User: What is the target, and where does the binder sit on it?
Target sequence: MDELLTTKEIEDRFAPDWVLIGEPQTDDEQRLLRGRVLFHSPDRDEVYRKAKELHLDRVAVRFLGTWPDDMALVL
Starting nanobody: QVQLVESGGGLVQPGGSLRLSCAASGSSVSLHNMGWYRQAPGEQRESVASMTIGGTTNYADSVKGRFTISRDNAKNTVALQMNSLKPEDTAVYYCHARRRRPGEVMFYWGQGTQVTVSS

Computed backbone of the complex, before any changes:
């Protein structure tokens, strides 16, 4: 995956996996707007390990599944 | 955008001290879990010290009692005071920041500053 995708496009293509996102573009509050998916897995630890392995200046990790109780706290 | 710039590295004799500084721009250090990592040639990058948003600190066993992480919100900096330096502390030291949201974390790294401990 080497194109920049919006967060909606990433969700549509990779849910419910964890995704590692390079070249993240954010708004002024550091909220993710788009990026390039470098890696994805249903296993969070694989994604975090990949993030450390790549040694990139700036990356995002995002969960595309559902948060049971914690989703109510995001609002 | 968020940028991290390290300074304060250099050459020092064993037993000496150095103070590293990480200047952040584009966001406040108070919104991030902050840390220092180091990488020696041919080795993996390892965590040295970290501080949570709430101020809880953690240190690698190899540096406990010798290194201290601190944060200055007014200057928007994080520092690593390094005392009783040893040759095995020789590495490039990197400032690291994580900003967590539910289901998402942004990771940021500085360019690194070289610390060399040698006679």

Expert: It is a DUF5678 domain-containing protein from Planctomycetota, possibly just one domain of it. The site centres on the target's strand from Arg58 to Phe63, flanked by helix residues such as Tyr48 and by loops carrying Glu29 to Leu32. The nanobody's CDR3 pairs with that strand, backbone to backbone, while its CDR1 reaches the target's Gln30. Numbering is sequential along each chain, with no antibody scheme.

All structures and binding changes here are computed, not measured in a lab. Each variant is compared with the template, the best design so far.

User: Is predicted binding lost with R101H?

Expert: No, it's gained, and this variant becomes the template. The binder's Arg101, in CDR3, hydrogen-bonds to the backbone of the target's Glu29 and Gln30, but lies against the target's Arg31, a like charge. Histidine keeps the Glu29 bond and the packing on Arg31 while being mostly neutral, which probably relieves repulsion. The binder's Glu104 also gains a bond to the target's Leu32 backbone.

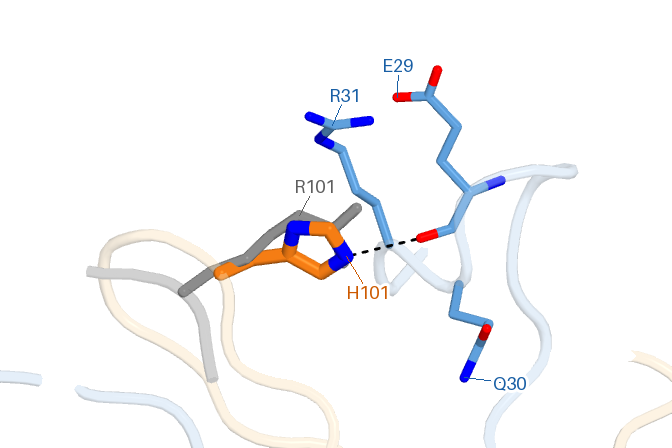
R101H beside the target's Glu29, Gln30 and Arg31, with the old side chain gray, the new one orange and target residues blue. These views use one predicted model apiece and draw its polar contacts as dashes; the text follows the consensus of the predictions, so the two can differ.

User: Does G103R bring about stronger predicted binding than the template's?

Expert: No; it about matches the template, which stays. The binder's Gly103, in CDR3, pairs with the backbone of the target's Phe63. Arginine preserves that pairing and adds a hydrogen bond to the target's Gly65 backbone. A long side chain evidently fits, but the extra bond brings no clear benefit.

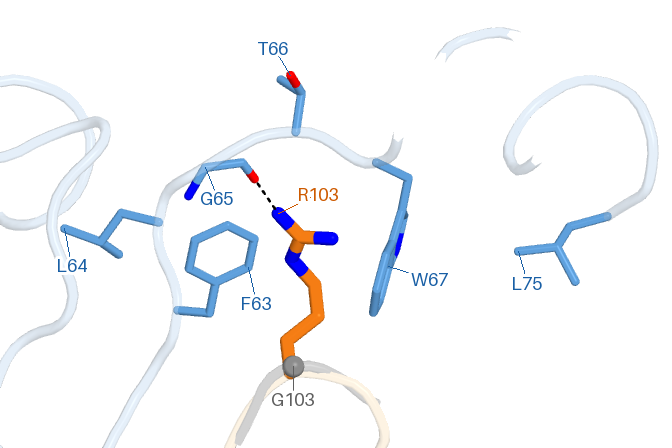
G103R with the target's Phe63, Gly65 and Trp67.

User: Pick the word for the expected binding of R100K+E104G: stronger or weaker?

Expert: Weaker, by far. In the template's CDR3, Arg100 touches the target's Leu75 and bonds to its backbone, while Glu104 forms a salt bridge with the target's Arg62 and contacts Leu32. The variant cannot be placed reliably on the target. Stripping away the glutamate seems a greater disturbance than exchanging positive residues, but the edits aren't separated here.

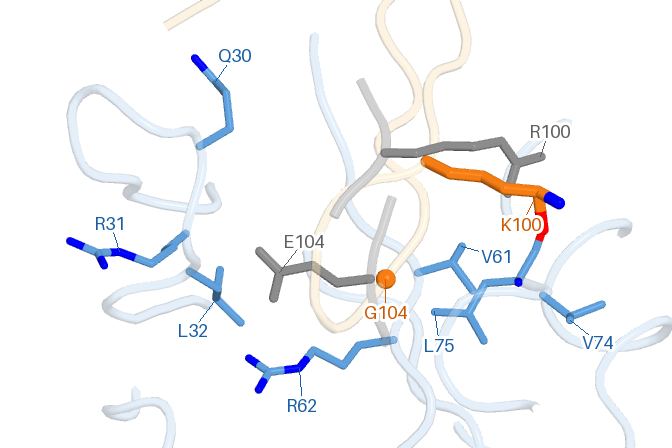
R100K+E104G near the target's Leu32, Arg62 and Leu75.

User: True or false: with R99T, the binder is no longer predicted to bind as well as the template.

Expert: True, it is predicted to bind much less well. The binder's Arg99, in CDR3, packs against the target's Gln30 and hydrogen-bonds to it. With threonine, no dependable complex emerges. The short side chain probably cannot reach far enough to hold that target loop.

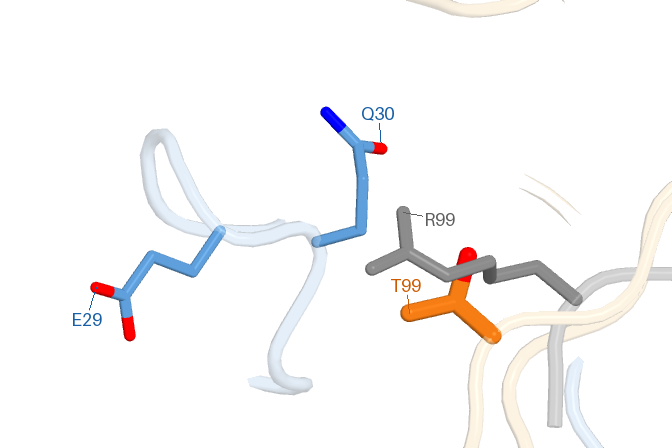
R99T beside the target's Glu29 and Gln30.

User: Is binding lost with V105Y, according to the predictions?

Expert: Yes, predicted binding declines sharply. The binder's Val105 lies midway along the paired stretch of CDR3, bonding backbone to backbone with the target's Val61. Tyrosine leaves the binding mode uncertain. It could make the same backbone bond in principle, so its bulk, or the loss of valine's compact, strand-favoring shape, may be responsible.

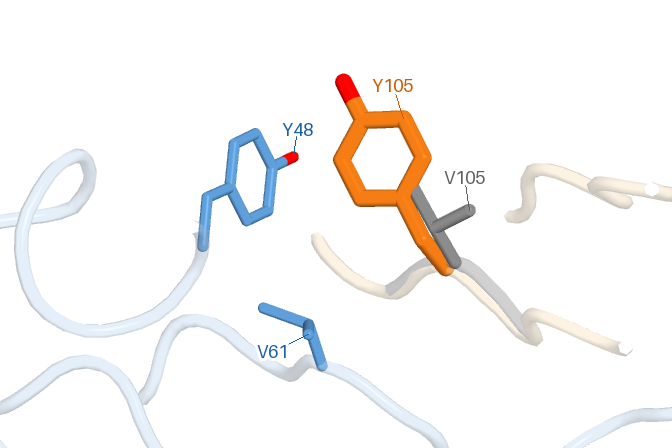
V105Y with the target's Tyr48 and Val61.

User: Does S27N strengthen the modelled binding?

Expert: No, modelled binding weakens. The binder's Ser27, in CDR1, hydrogen-bonds to the target's Gln30. Asparagine does so too and also packs against it, but the binder's framework Val2 loses its own contact with Gln30. The larger side chain may crowd out its neighbor.

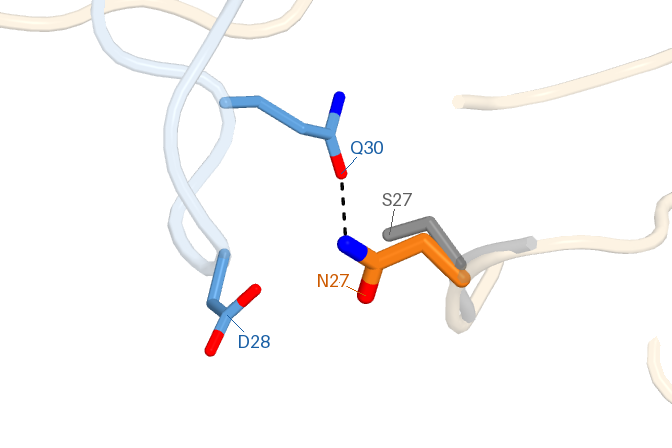
S27N near the target's Asp28 and Gln30.

User: Is G103D+F107Y expected to bind more strongly or more weakly?

Expert: Much more weakly. The template's Gly103 pairs with the target's Phe63. Further along CDR3, Phe107 pairs with the target's Val59 and packs against Tyr48, Val59 and Val61. The variant has no trustworthy placement. The added hydroxyl may not fit that largely hydrophobic patch, or aspartate may disturb the strand pairing; either edit could be the cause.

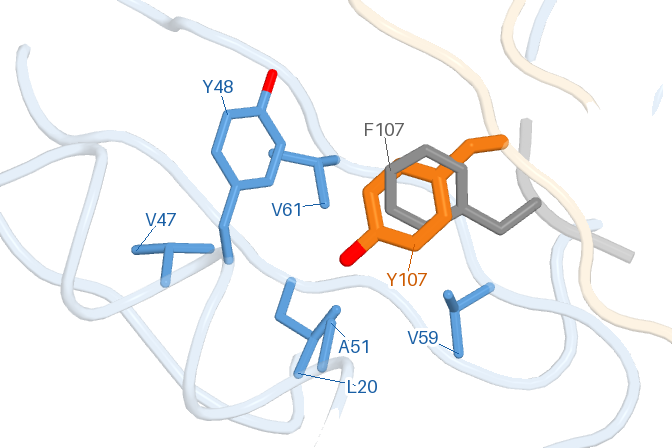
The F107Y edit among the target's Tyr48, Ala51, Val59 and Val61.

User: True or false: E104N leaves the binder with poorer predicted binding than the template.

Expert: True, and by a large margin. The binder's neutral Asn104 still touches the target's Arg62 but cannot form the salt bridge, and it gives up the Leu32 contacts for a bond to the Gln30 backbone. The binder's Val2, Ser27 and His32 all lose hold of the target's Gln30, and new framework contacts with the target's Lys52 and His55 don't compensate. This suggests that the glutamate helps set the whole binder's position.

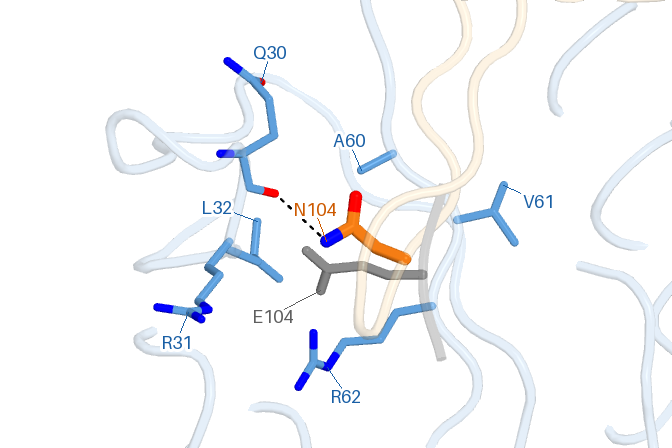
E104N with the target's Gln30, Leu32 and Arg62.

User: Is any predicted binding lost with G103S?

Expert: Yes, it declines. The binder's Ser103 only grazes the target's Val61, Arg62 and Phe63, and glycine's backbone bond to Phe63 is gone. That loss probably loosens the end of the pairing. Size alone can't be the reason, since arginine keeps the bond.

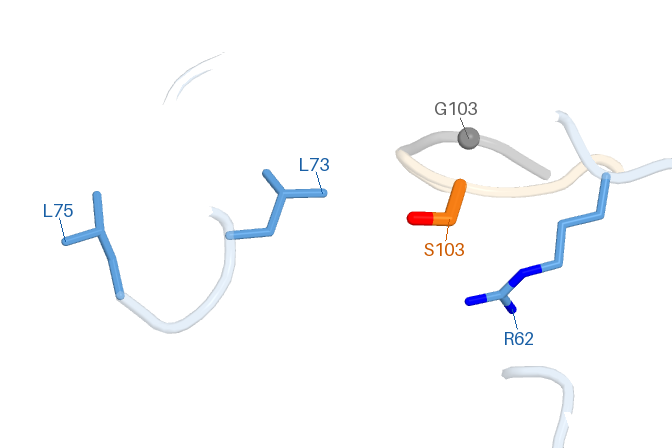
G103S near the target's Arg62, Leu73 and Leu75.

User: Does R100E+F107H bring about stronger computed binding?

Expert: Yes, stronger binding is predicted, and both edits enter the template. The binder's Glu100 gives up arginine's hold on the target's Leu75 and has no lasting contact, so that hold appears dispensable. The binder's His107 no longer packs on the target's Val61, but keeps the Val59 pairing, still rests on Tyr48 and Val59, and adds a hydrogen bond to Tyr48.

A polar ring plausibly suits a tyrosine neighbor, and less positive charge may suit a site bearing several arginines. Neither edit can be credited alone.

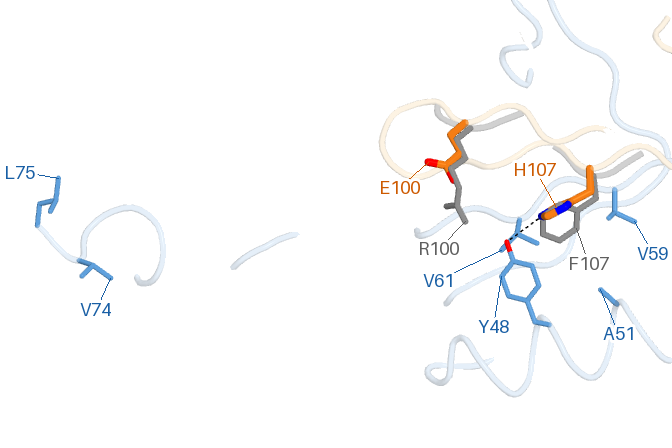
R100E+F107H with the target's Tyr48, Val59, Val61 and Leu75.

User: Which word fits the predicted binding of R98T: stronger or weaker?

Expert: Stronger, so it joins the template. Neither arginine nor threonine at this CDR3 position makes a steady contact with the target, so contacts don't explain the gain. Reduced positive charge or a better-supported loop shape are possibilities.

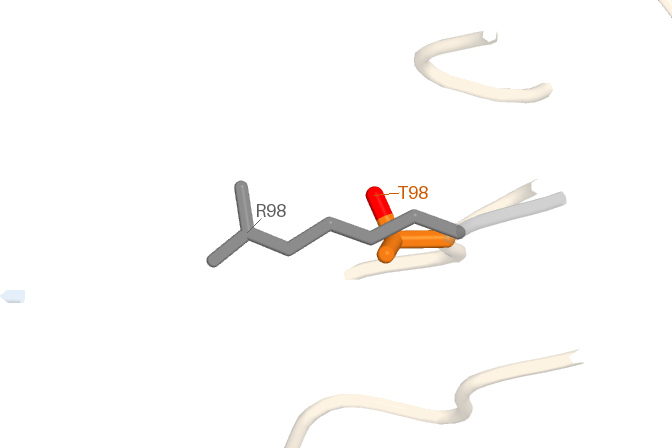
R98T, with no target residue near enough to be drawn.

User: True or false: with V105L+Y108F, the binder is expected to fall short of the template.

Expert: True, it is expected to bind far less well, and its position becomes uncertain. In the template, Val105 pairs with the target's Val61, and Tyr108, also in CDR3, packs against the target's Arg58. Both edits look mild, but leucine shifts the branch point outward and phenylalanine removes a hydroxyl. The result fits a preference for valine at 105, as V105Y suggests, though Y108F may contribute.

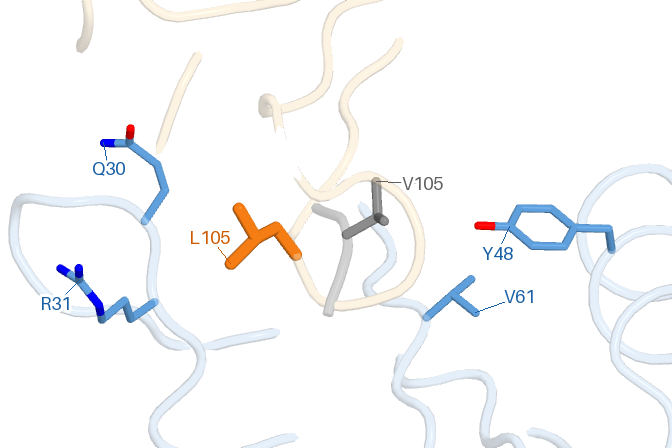
The V105L edit, with the variant overlaid on the earlier design's pose, near the target's Gln30, Arg31, Tyr48 and Val61.

User: Is binding lost in the prediction for G103F+E104D?

Expert: Yes, predicted binding drops. The binder's Phe103 keeps the pairing with the target's Phe63, and Asp104 keeps the salt bridge to Arg62. However, the shorter acid no longer reaches the target's Leu32, and the binder's Arg99 loses a bond that it makes in the template to the target's Glu29 backbone. Glutamate's length may therefore matter along with its charge, although phenylalanine could share the blame.

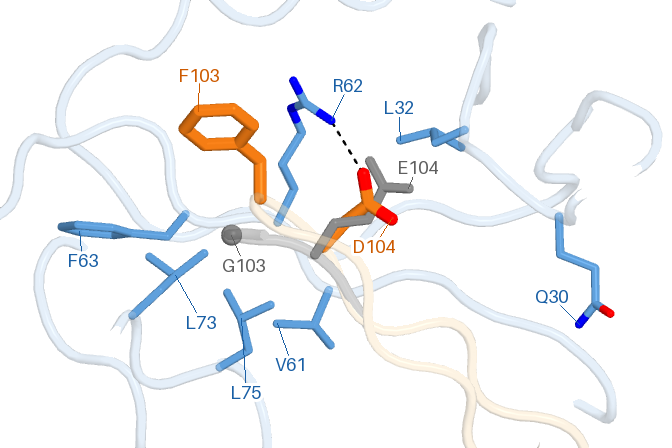
G103F+E104D with the target's Leu32, Arg62 and Phe63.

User: Does M106W+Y108N improve on the template's predicted binding?

Expert: No, it weakens greatly, with no reliable arrangement of the complex. The template's Met106, in CDR3, nestles against the target's Pro24, Thr26 and Ala60, while Tyr108 lies on Arg58. Rigid tryptophan may not fit where flexible methionine does, and asparagine lacks a ring to lay against the arginine. Their separate effects are unknown.

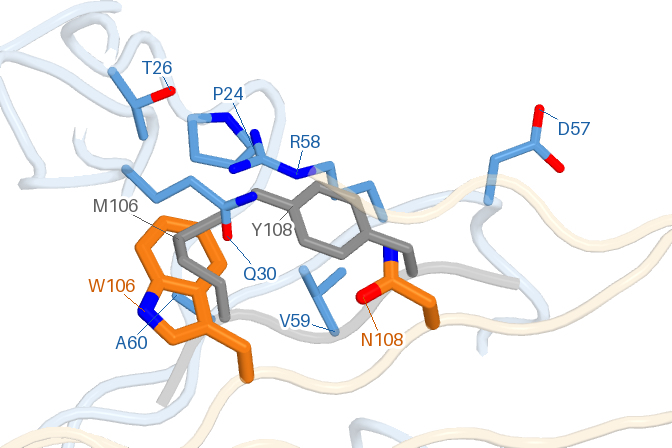
M106W+Y108N with the target's Pro24, Thr26, Arg58 and Ala60.

User: Stronger or weaker: what is predicted for H101R+H107F?

Expert: Much weaker. These edits restore the starting residues at both positions. The binder's Arg101 again sits by the target's positive Arg31, and Phe107 regains packing on the target's Val61 but lacks the hydrogen bond to Tyr48. The binder also loses Arg99's bond to the target's Glu29 backbone and Glu104's packing on Leu32. This supports the histidines as a pair, without showing how much each contributes.

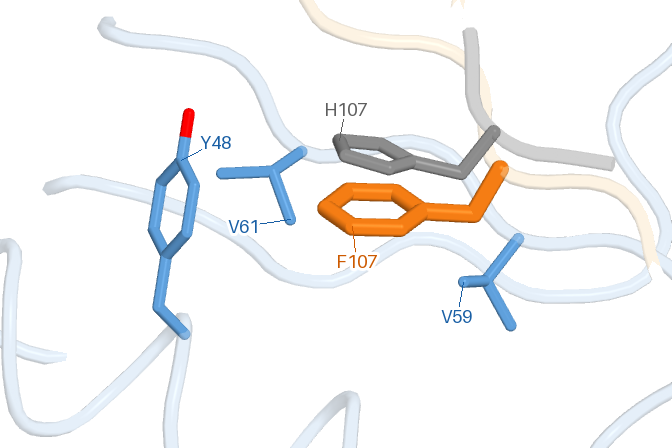
The H107F edit beside the target's Tyr48, Val59 and Val61.

User: True or false: with H101L+Y108E, modelled binding no longer matches up to the template's.

Expert: True, modelled binding is far poorer, and no convincing placement emerges. The template's His101 bonds to the target's Glu29 backbone and packs on Arg31, and leucine's side chain cannot hydrogen-bond. Glutamate at binder position 108 might seem a good partner for the target's Arg58, but it sacrifices tyrosine's broad ring. Either loss could account for the result.

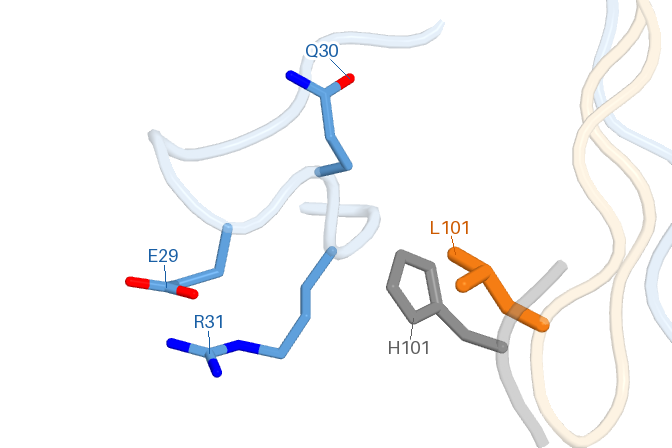
The H101L edit near the target's Glu29, Gln30 and Arg31.

User: Is predicted binding lost with H107Q?

Expert: Yes, it declines. The binder's Gln107 keeps its backbone pairing and packing with the target's Val59, but loses both the hydrogen bond and the packing with Tyr48. Polarity alone seems insufficient: histidine's ring probably supplies a flat surface while holding a bonding group in place.

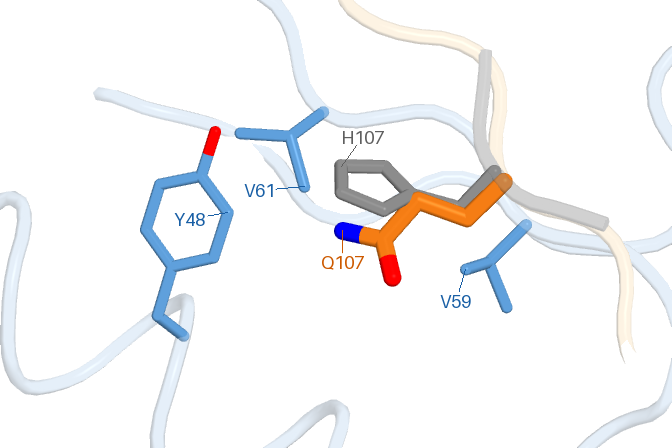
H107Q with the target's Tyr48, Val59 and Val61.

User: Which design comes out best overall?

Expert: The template carrying R98T+R100E+R101H+F107H. It is predicted to bind far better than the starting nanobody, with a confidently modelled interface.
Final sequence: QVQLVESGGGLVQPGGSLRLSCAASGSSVSLHNMGWYRQAPGEQRESVASMTIGGTTNYADSVKGRFTISRDNAKNTVALQMNSLKPEDTAVYYCHATREHPGEVMHYWGQGTQVTVSS

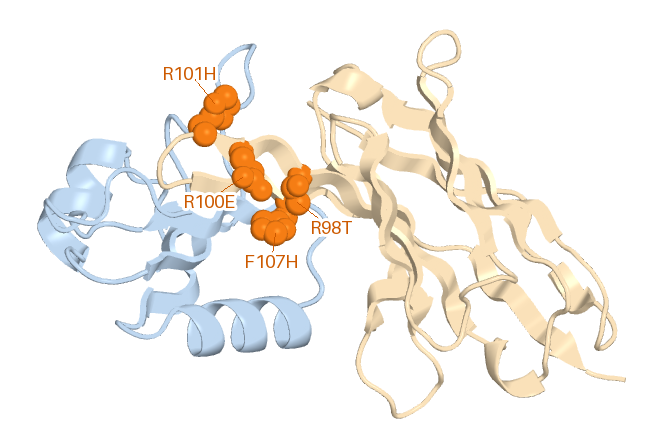
The whole final complex, with the target pale blue, the binder pale orange and the side chains that differ from the start as orange spheres.

User: What does this target want from a binder?

Expert: The predictions favor a CDR3 that pairs with the target's strand, with binder residues 103, 105, 107 and 109 meeting the backbone of Phe63, Val61, Val59 and Asp57 respectively. Along that stretch, they favor glycine or arginine at 103, glutamate at 104 to reach the target's Arg62 and Leu32, compact valine at 105, and histidine at 107 to engage the target's Tyr48. The binder's Met106 and Tyr108 are worth keeping for their packing, though they are only ever changed alongside other edits.

At the target's Glu29 to Arg31 loop, the predictions favor a long hydrogen-bond donor in the binder's Arg99, a small Ser27, and a mostly neutral, polar His101. Binder positions 98 and 100 need no direct contact, and the best design has shed arginine at both.

The changes they disfavor are placing a positive charge against the target's Arg31, shortening the binder's Arg99, neutralizing its Glu104, enlarging its Val105, and exchanging its His107 ring for a flexible amide.